# Nanobody edits against a DtxR-family manganese-dependent regulator

Target, a Mn-dependent transcriptional regulator from Lactobacillales: MTPIQEKYLLAIEQISFQNEIVKNSQIASFLNVKPSSVTEMVERLSANGMVNCVAYKGIVLTDKGNRELEIVKKRWQIMTNFLKNQLDCSEIEIENIMEEFIQIKNPVFLKKLNSHIKNTNVAY

Starting nanobody (VHH): EVQLVESGGGLVQAGGSLRLSCAASGFDFSLSLLGWYRQAPGKQRVVVASINPLGMKLYPDSVKGRFTISRDNAKNTVYLQMNSLKPEDTAVYYCAKNAGSSPSDLHWGQGTQVTVSS

The site was mostly helical. Target Q14 hydrogen-bonded to binder S50, N52 and M56 in CDR2, while target F17 lay against binder L33, Y37, S50 and L106. Binder L54 covered target L10 and W76, binder L58 reached target I15, Q18 and F30, and binder L31 met target Q77. Numbering is sequential along each chain and follows no antibody scheme.

All structures and binding outcomes here were computed, with no affinity measurements behind them.

## Around target Q77 and F17

With S30→L and G35→T, the binder's predicted hold on the target loosened. In CDR1, L30 rested against target Q77, which serine had only grazed, but T35 made no steady contact where glycine had brushed target F17. Binder Y37 and S50 stopped packing on that ring, and Y37 lost its hydrogen bond to the F17 backbone. Those losses may have outweighed the gain, and the starting design remained the running best.

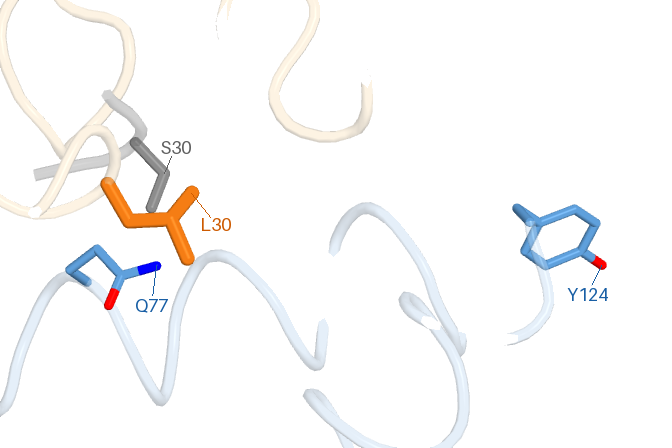
S30→L near target Q77 and Y124, with the old side chain gray, the new one orange and target residues blue. Throughout, dashed lines are the polar contacts of just the one model drawn; the text counts only contacts that most of the models share.

The next variant, P53→L with S101→G, was an upgrade to predicted binding. In CDR2, proline had skimmed target Q77, whereas leucine lay against target K73. In CDR3, glycine gave up most of serine's contact with target N66, and binder Y37 also came off target F17. Leucine may have offered more nonpolar surface to this patch, though its contribution was not isolated. Both edits were carried forward.

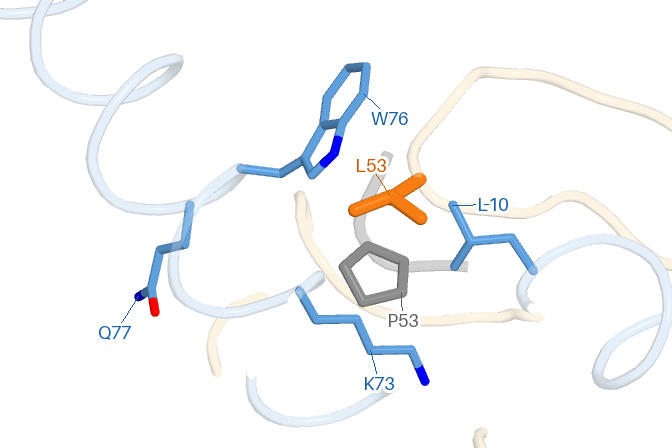
P53→L with target L10, K73, W76 and Q77.

The effect of G35→L and K57→T on modelled binding was positive. Binder L35 now packed against target F17, while position 57 in CDR2 stayed at the fringe of target Q14 and F30. Binder S50 lost its packing on target F17, as did binder L53 on target K73. Filling space beside an aromatic ring with leucine was a plausible source of the gain. Both edits joined the running best.

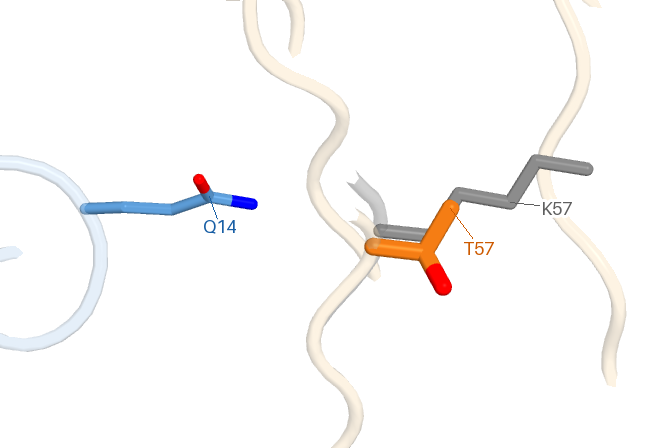
K57→T beside target Q14.

With I51→L and L53→T in CDR2, the computed hold weakened. Position 51 remained marginal to target Q14. In the running best, L53 had settled against target L10 and W76, and the smaller, more polar threonine met target Q77 instead, probably a poor exchange for that hydrophobic patch. Other contacts of the running best also vanished: hydrogen bonds from binder D28 to target Q77 and binder N98 to target E13, and binder L54's packing on target K7. Neither edit was kept.

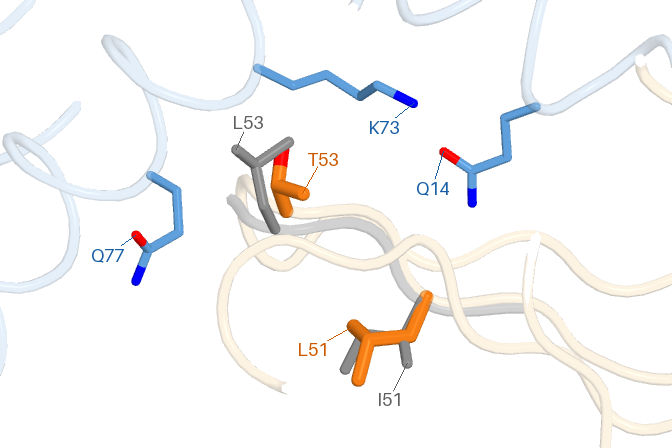
L53→T and I51→L with target Q14, K73 and Q77, the old binder laid onto the new pose.

## CDR1 and CDR3 over target E13 and F17

L33→I with L106→N amounted to a predicted downgrade and was set aside. Binder L33 had covered target Q14 and F17, whereas isoleucine, which branches closer to the backbone, met target E13. In CDR3, polar N106 scarcely reached the F17 ring that leucine had leaned on. Binder V47 picked up target F17, but binder N98 lost its bond to target E13. Taking both leucines off the ring was the likely cost.

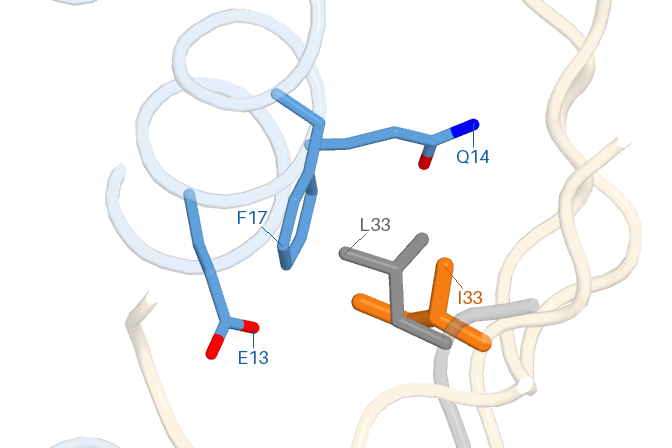
L33→I with target E13, Q14 and F17.

The computed effect of L33→Y and P103→T on binding was negative, so the running best stood. Tyrosine kept target Q14 and F17 and added E13, while threonine in CDR3 kept target F17 and added S16. However, binder D28 and N98 lost their hydrogen bonds, and binder L54 left target K7. Accommodating the larger ring may have disturbed the fit elsewhere, but the local contacts did not explain the result.

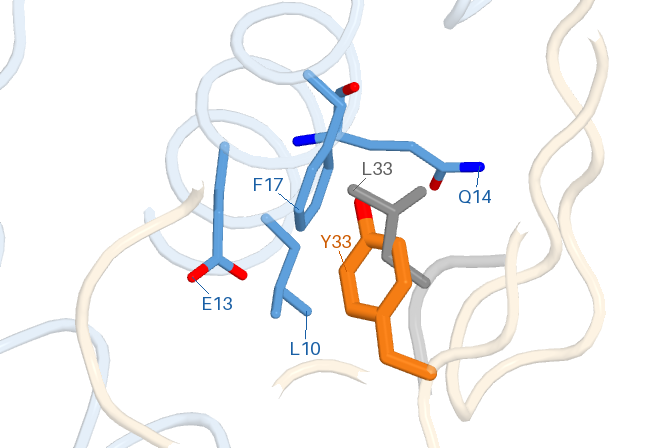
L33→Y with target L10, E13, Q14 and F17.

## CDR2 around target Q14

With S50→F and Y59→F, the predicted hold loosened sharply, and the variant was dropped. Binder S50 had made hydrogen bonds with target Q14, including one involving backbone, while binder Y59 had only brushed target Q18. The new complex could not be placed reliably, leaving no contacts to interpret. A phenyl ring lacks serine's hydroxyl and may have been too bulky at position 50, though Y59→F could have contributed.

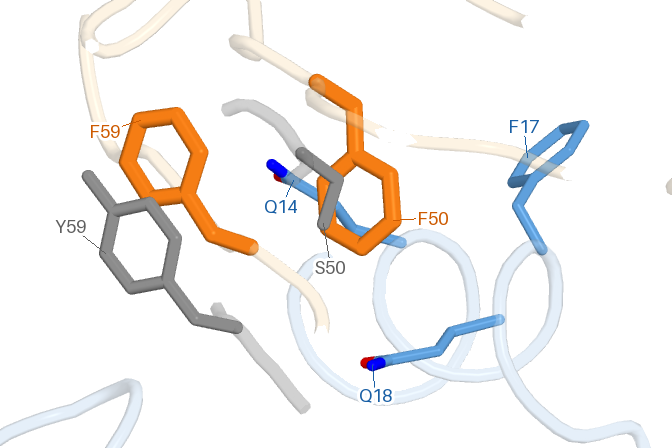
S50→F and Y59→F with target Q14, F17 and Q18.

Pairing N52→W with N98→Q was a downgrade to modelled binding, and neither was retained. Tryptophan traded asparagine's hydrogen bond to target Q14 for packing on target L10, K73, W76 and Q77. Binder Q98 preserved the contacts with target E13 and F17. The pose shifted, giving binder L31 new contacts with target Q77 and N81 but costing contacts at binder D28, L53 and L54. The added surface apparently did not repay the lost bond and the displacement.

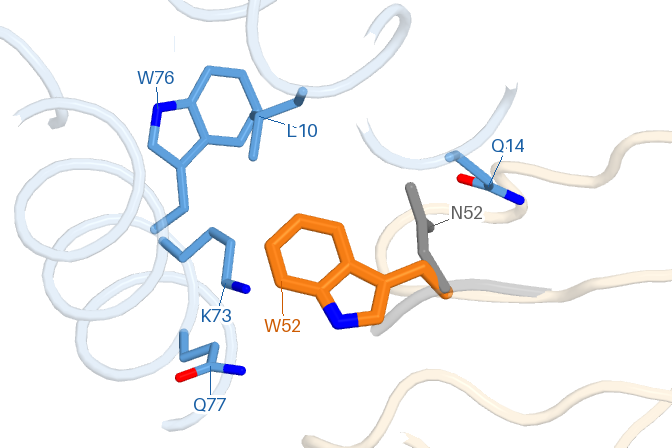
N52→W with target L10, Q14, K73, W76 and Q77, the old binder laid onto the new pose.

The effect of L58→V and L106→K on predicted binding was strongly negative. The shorter valine still met target Q14, Q18 and F30 but no longer reached I15. Lysine made no lasting contact where leucine had covered target F17, and binder D28, L53 and L54 again lost contacts. Thinning two hydrophobic contacts at once could account for the large drop. The running best was unchanged.

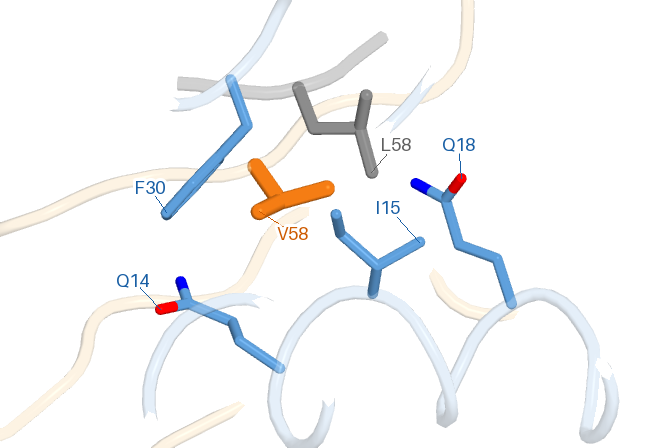
L58→V with target Q14, I15, Q18 and F30.

## Target E13 and the helix from K73 to Q77

With L31→I and N98→K, the modelled hold tightened. In CDR1, isoleucine extended leucine's contact with target Q77 to K73 and W76. In CDR3, lysine stayed on target F17 and replaced the hydrogen bond to target E13 with a salt bridge, although it sat near the like charge of target K73. Contact with target K7 passed from binder L54 to M56. Either broader packing or charge pairing could have helped, and both edits entered the running best.

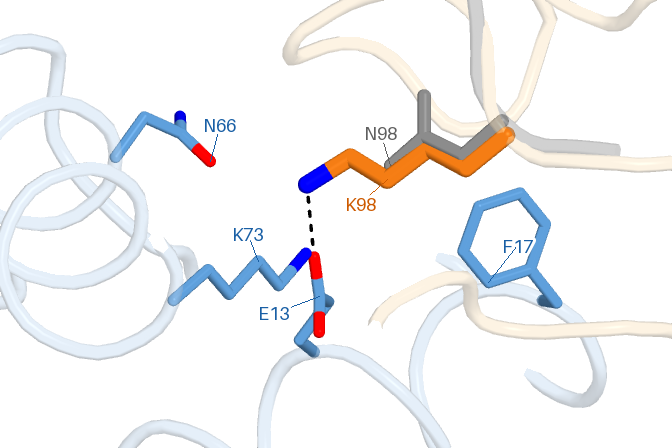
N98→K with target E13, F17, N66 and K73.

L34→M with K98→A was roughly neutral for predicted binding and was not adopted. Binder position 34 made no steady target contact before or after. Alanine at 98 still touched target F17 but removed both the salt bridge to target E13 and the charge near target K73. Attraction and repulsion may have nearly cancelled, and the salt bridge appeared dispensable.

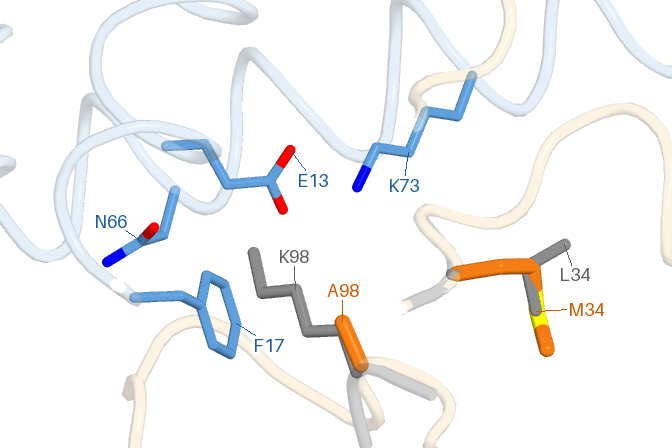
K98→A and L34→M with target E13, F17, N66 and K73.

The effect of D28→G and L106→I on computed binding was about neutral, leaving the running best in place. Glycine in CDR1 lost aspartate's hydrogen bond and most of its contact with target Q77, while isoleucine stayed on target F17. Binder V47, M56 and P60 gained contacts with target F17, L31 and Q18, respectively. These may have compensated, or the D28 bond may have mattered little.

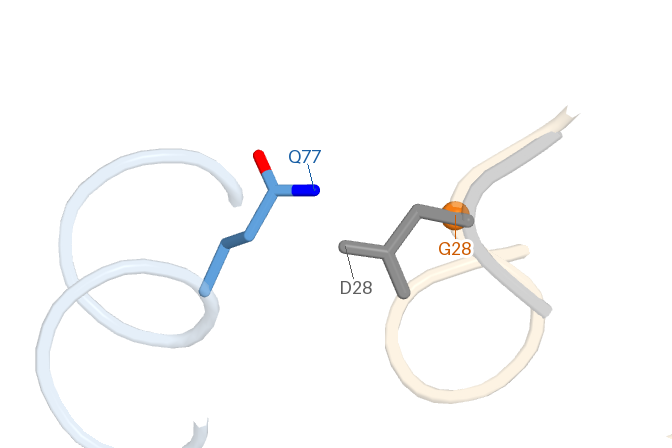
D28→G beside target Q77.

## From target W76 across Q14 to F30

With N52→P and L54→G, the expected hold became much looser. Proline still lay against target Q14 but could not make asparagine's hydrogen bond, and glycine gave up leucine's cover of target L10 and W76. Binder I31, L53 and M56 also lost packing. New hydrogen bonds from binder Y59 to target Q18 and binder K98 to target N66 seemingly fell short. Both edits could also have reshaped CDR2, and neither was kept.

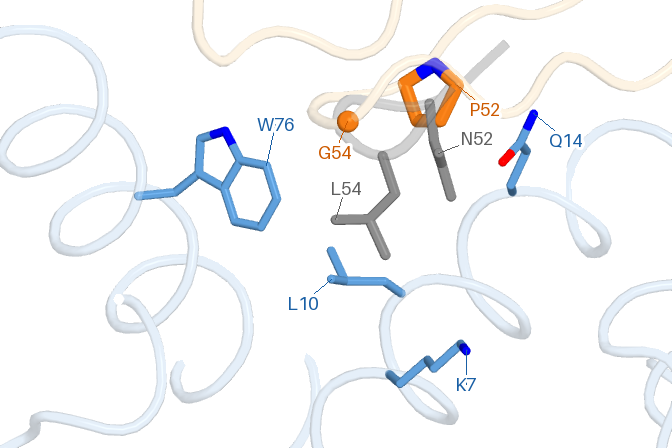
N52→P and L54→G with target K7, L10, Q14 and W76.

N52→H with K98→A came out as a predicted downgrade and was discarded. Histidine packed on target L10 and Q14 but hydrogen-bonded to target E13 in place of Q14, while alanine again removed the salt bridge. Binder L53 and M56 gained some packing. Because K98→A had been tolerated alongside L34→M, histidine was the likelier cause, consistent with a preference for asparagine's bond to target Q14.

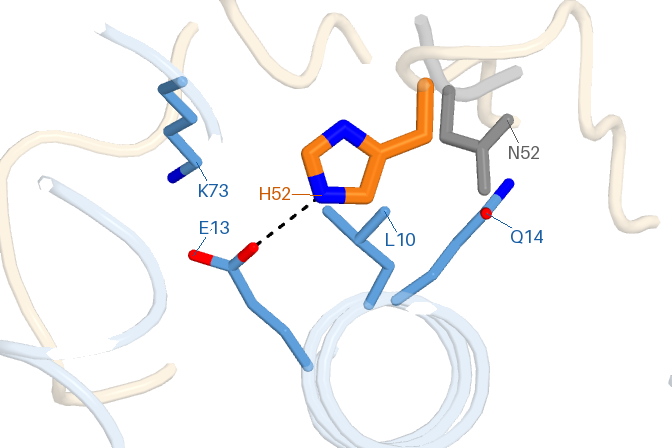
N52→H with target L10, E13, Q14 and K73.

The modelled effect of I31→Y and L58→S on binding was strongly negative, and neither edit was carried forward. Tyrosine kept target K73 and Q77 but lost W76. Serine hydrogen-bonded to target Q18 but gave up leucine's packing there and on target I15. Binder D28, M56 and P103 lost packing too. As with valine, a shorter side chain at 58 seemed to leave its patch underfilled, though neither replacement was tested alone.

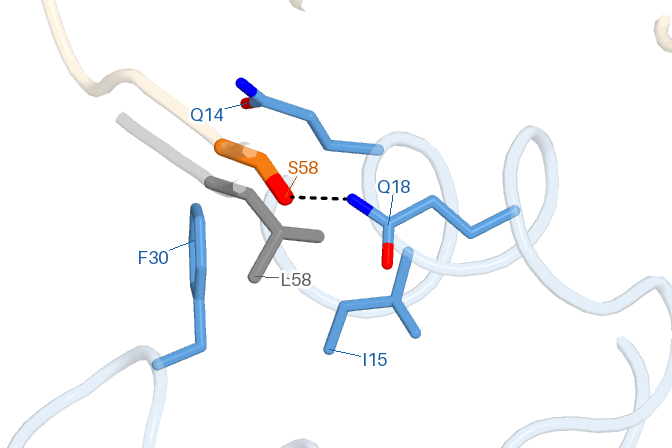
L58→S with target Q14, I15, Q18 and F30.

## The whole interface

The overall best design carried L31→I, G35→L, P53→L, K57→T, N98→K and S101→G. Its predicted binding was far better than that of the start, and its interface was modelled with confidence.

Final sequence: EVQLVESGGGLVQAGGSLRLSCAASGFDFSISLLLWYRQAPGKQRVVVASINLLGMTLYPDSVKGRFTISRDNAKNTVYLQMNSLKPEDTAVYYCAKKAGGSPSDLHWGQGTQVTVSS

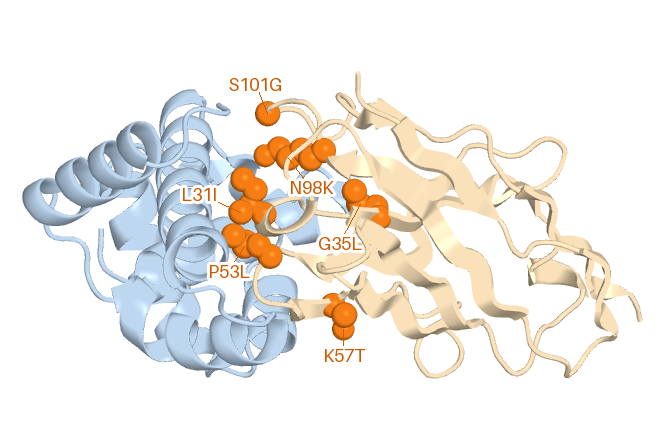
The final complex, with the target pale blue, the binder pale orange and side chains that differ from the start as orange spheres.

Because edits came in pairs, preferences at single positions remained inferences. The predictions favored small polar side chains, binder S50 and N52, hydrogen-bonded to target Q14 and surrounded by aliphatic packing. That packing came from leucines at binder 33 and 35 and leucine or isoleucine at 106 against target F17, leucines at binder 53 and 54 over target L10 and W76, binder I31 along target K73 to Q77, and binder L58 reaching target I15 and F30. The charges of binder D28 and K98 appeared optional.

The predictions argued against rings at binder 31, 33, 50 and 52, polar or charged side chains at 106, and shorter side chains at 53, 54 and 58. They favored adding contact only while the hydrogen bonds to target Q14 and the hydrophobic cover around them stayed largely intact.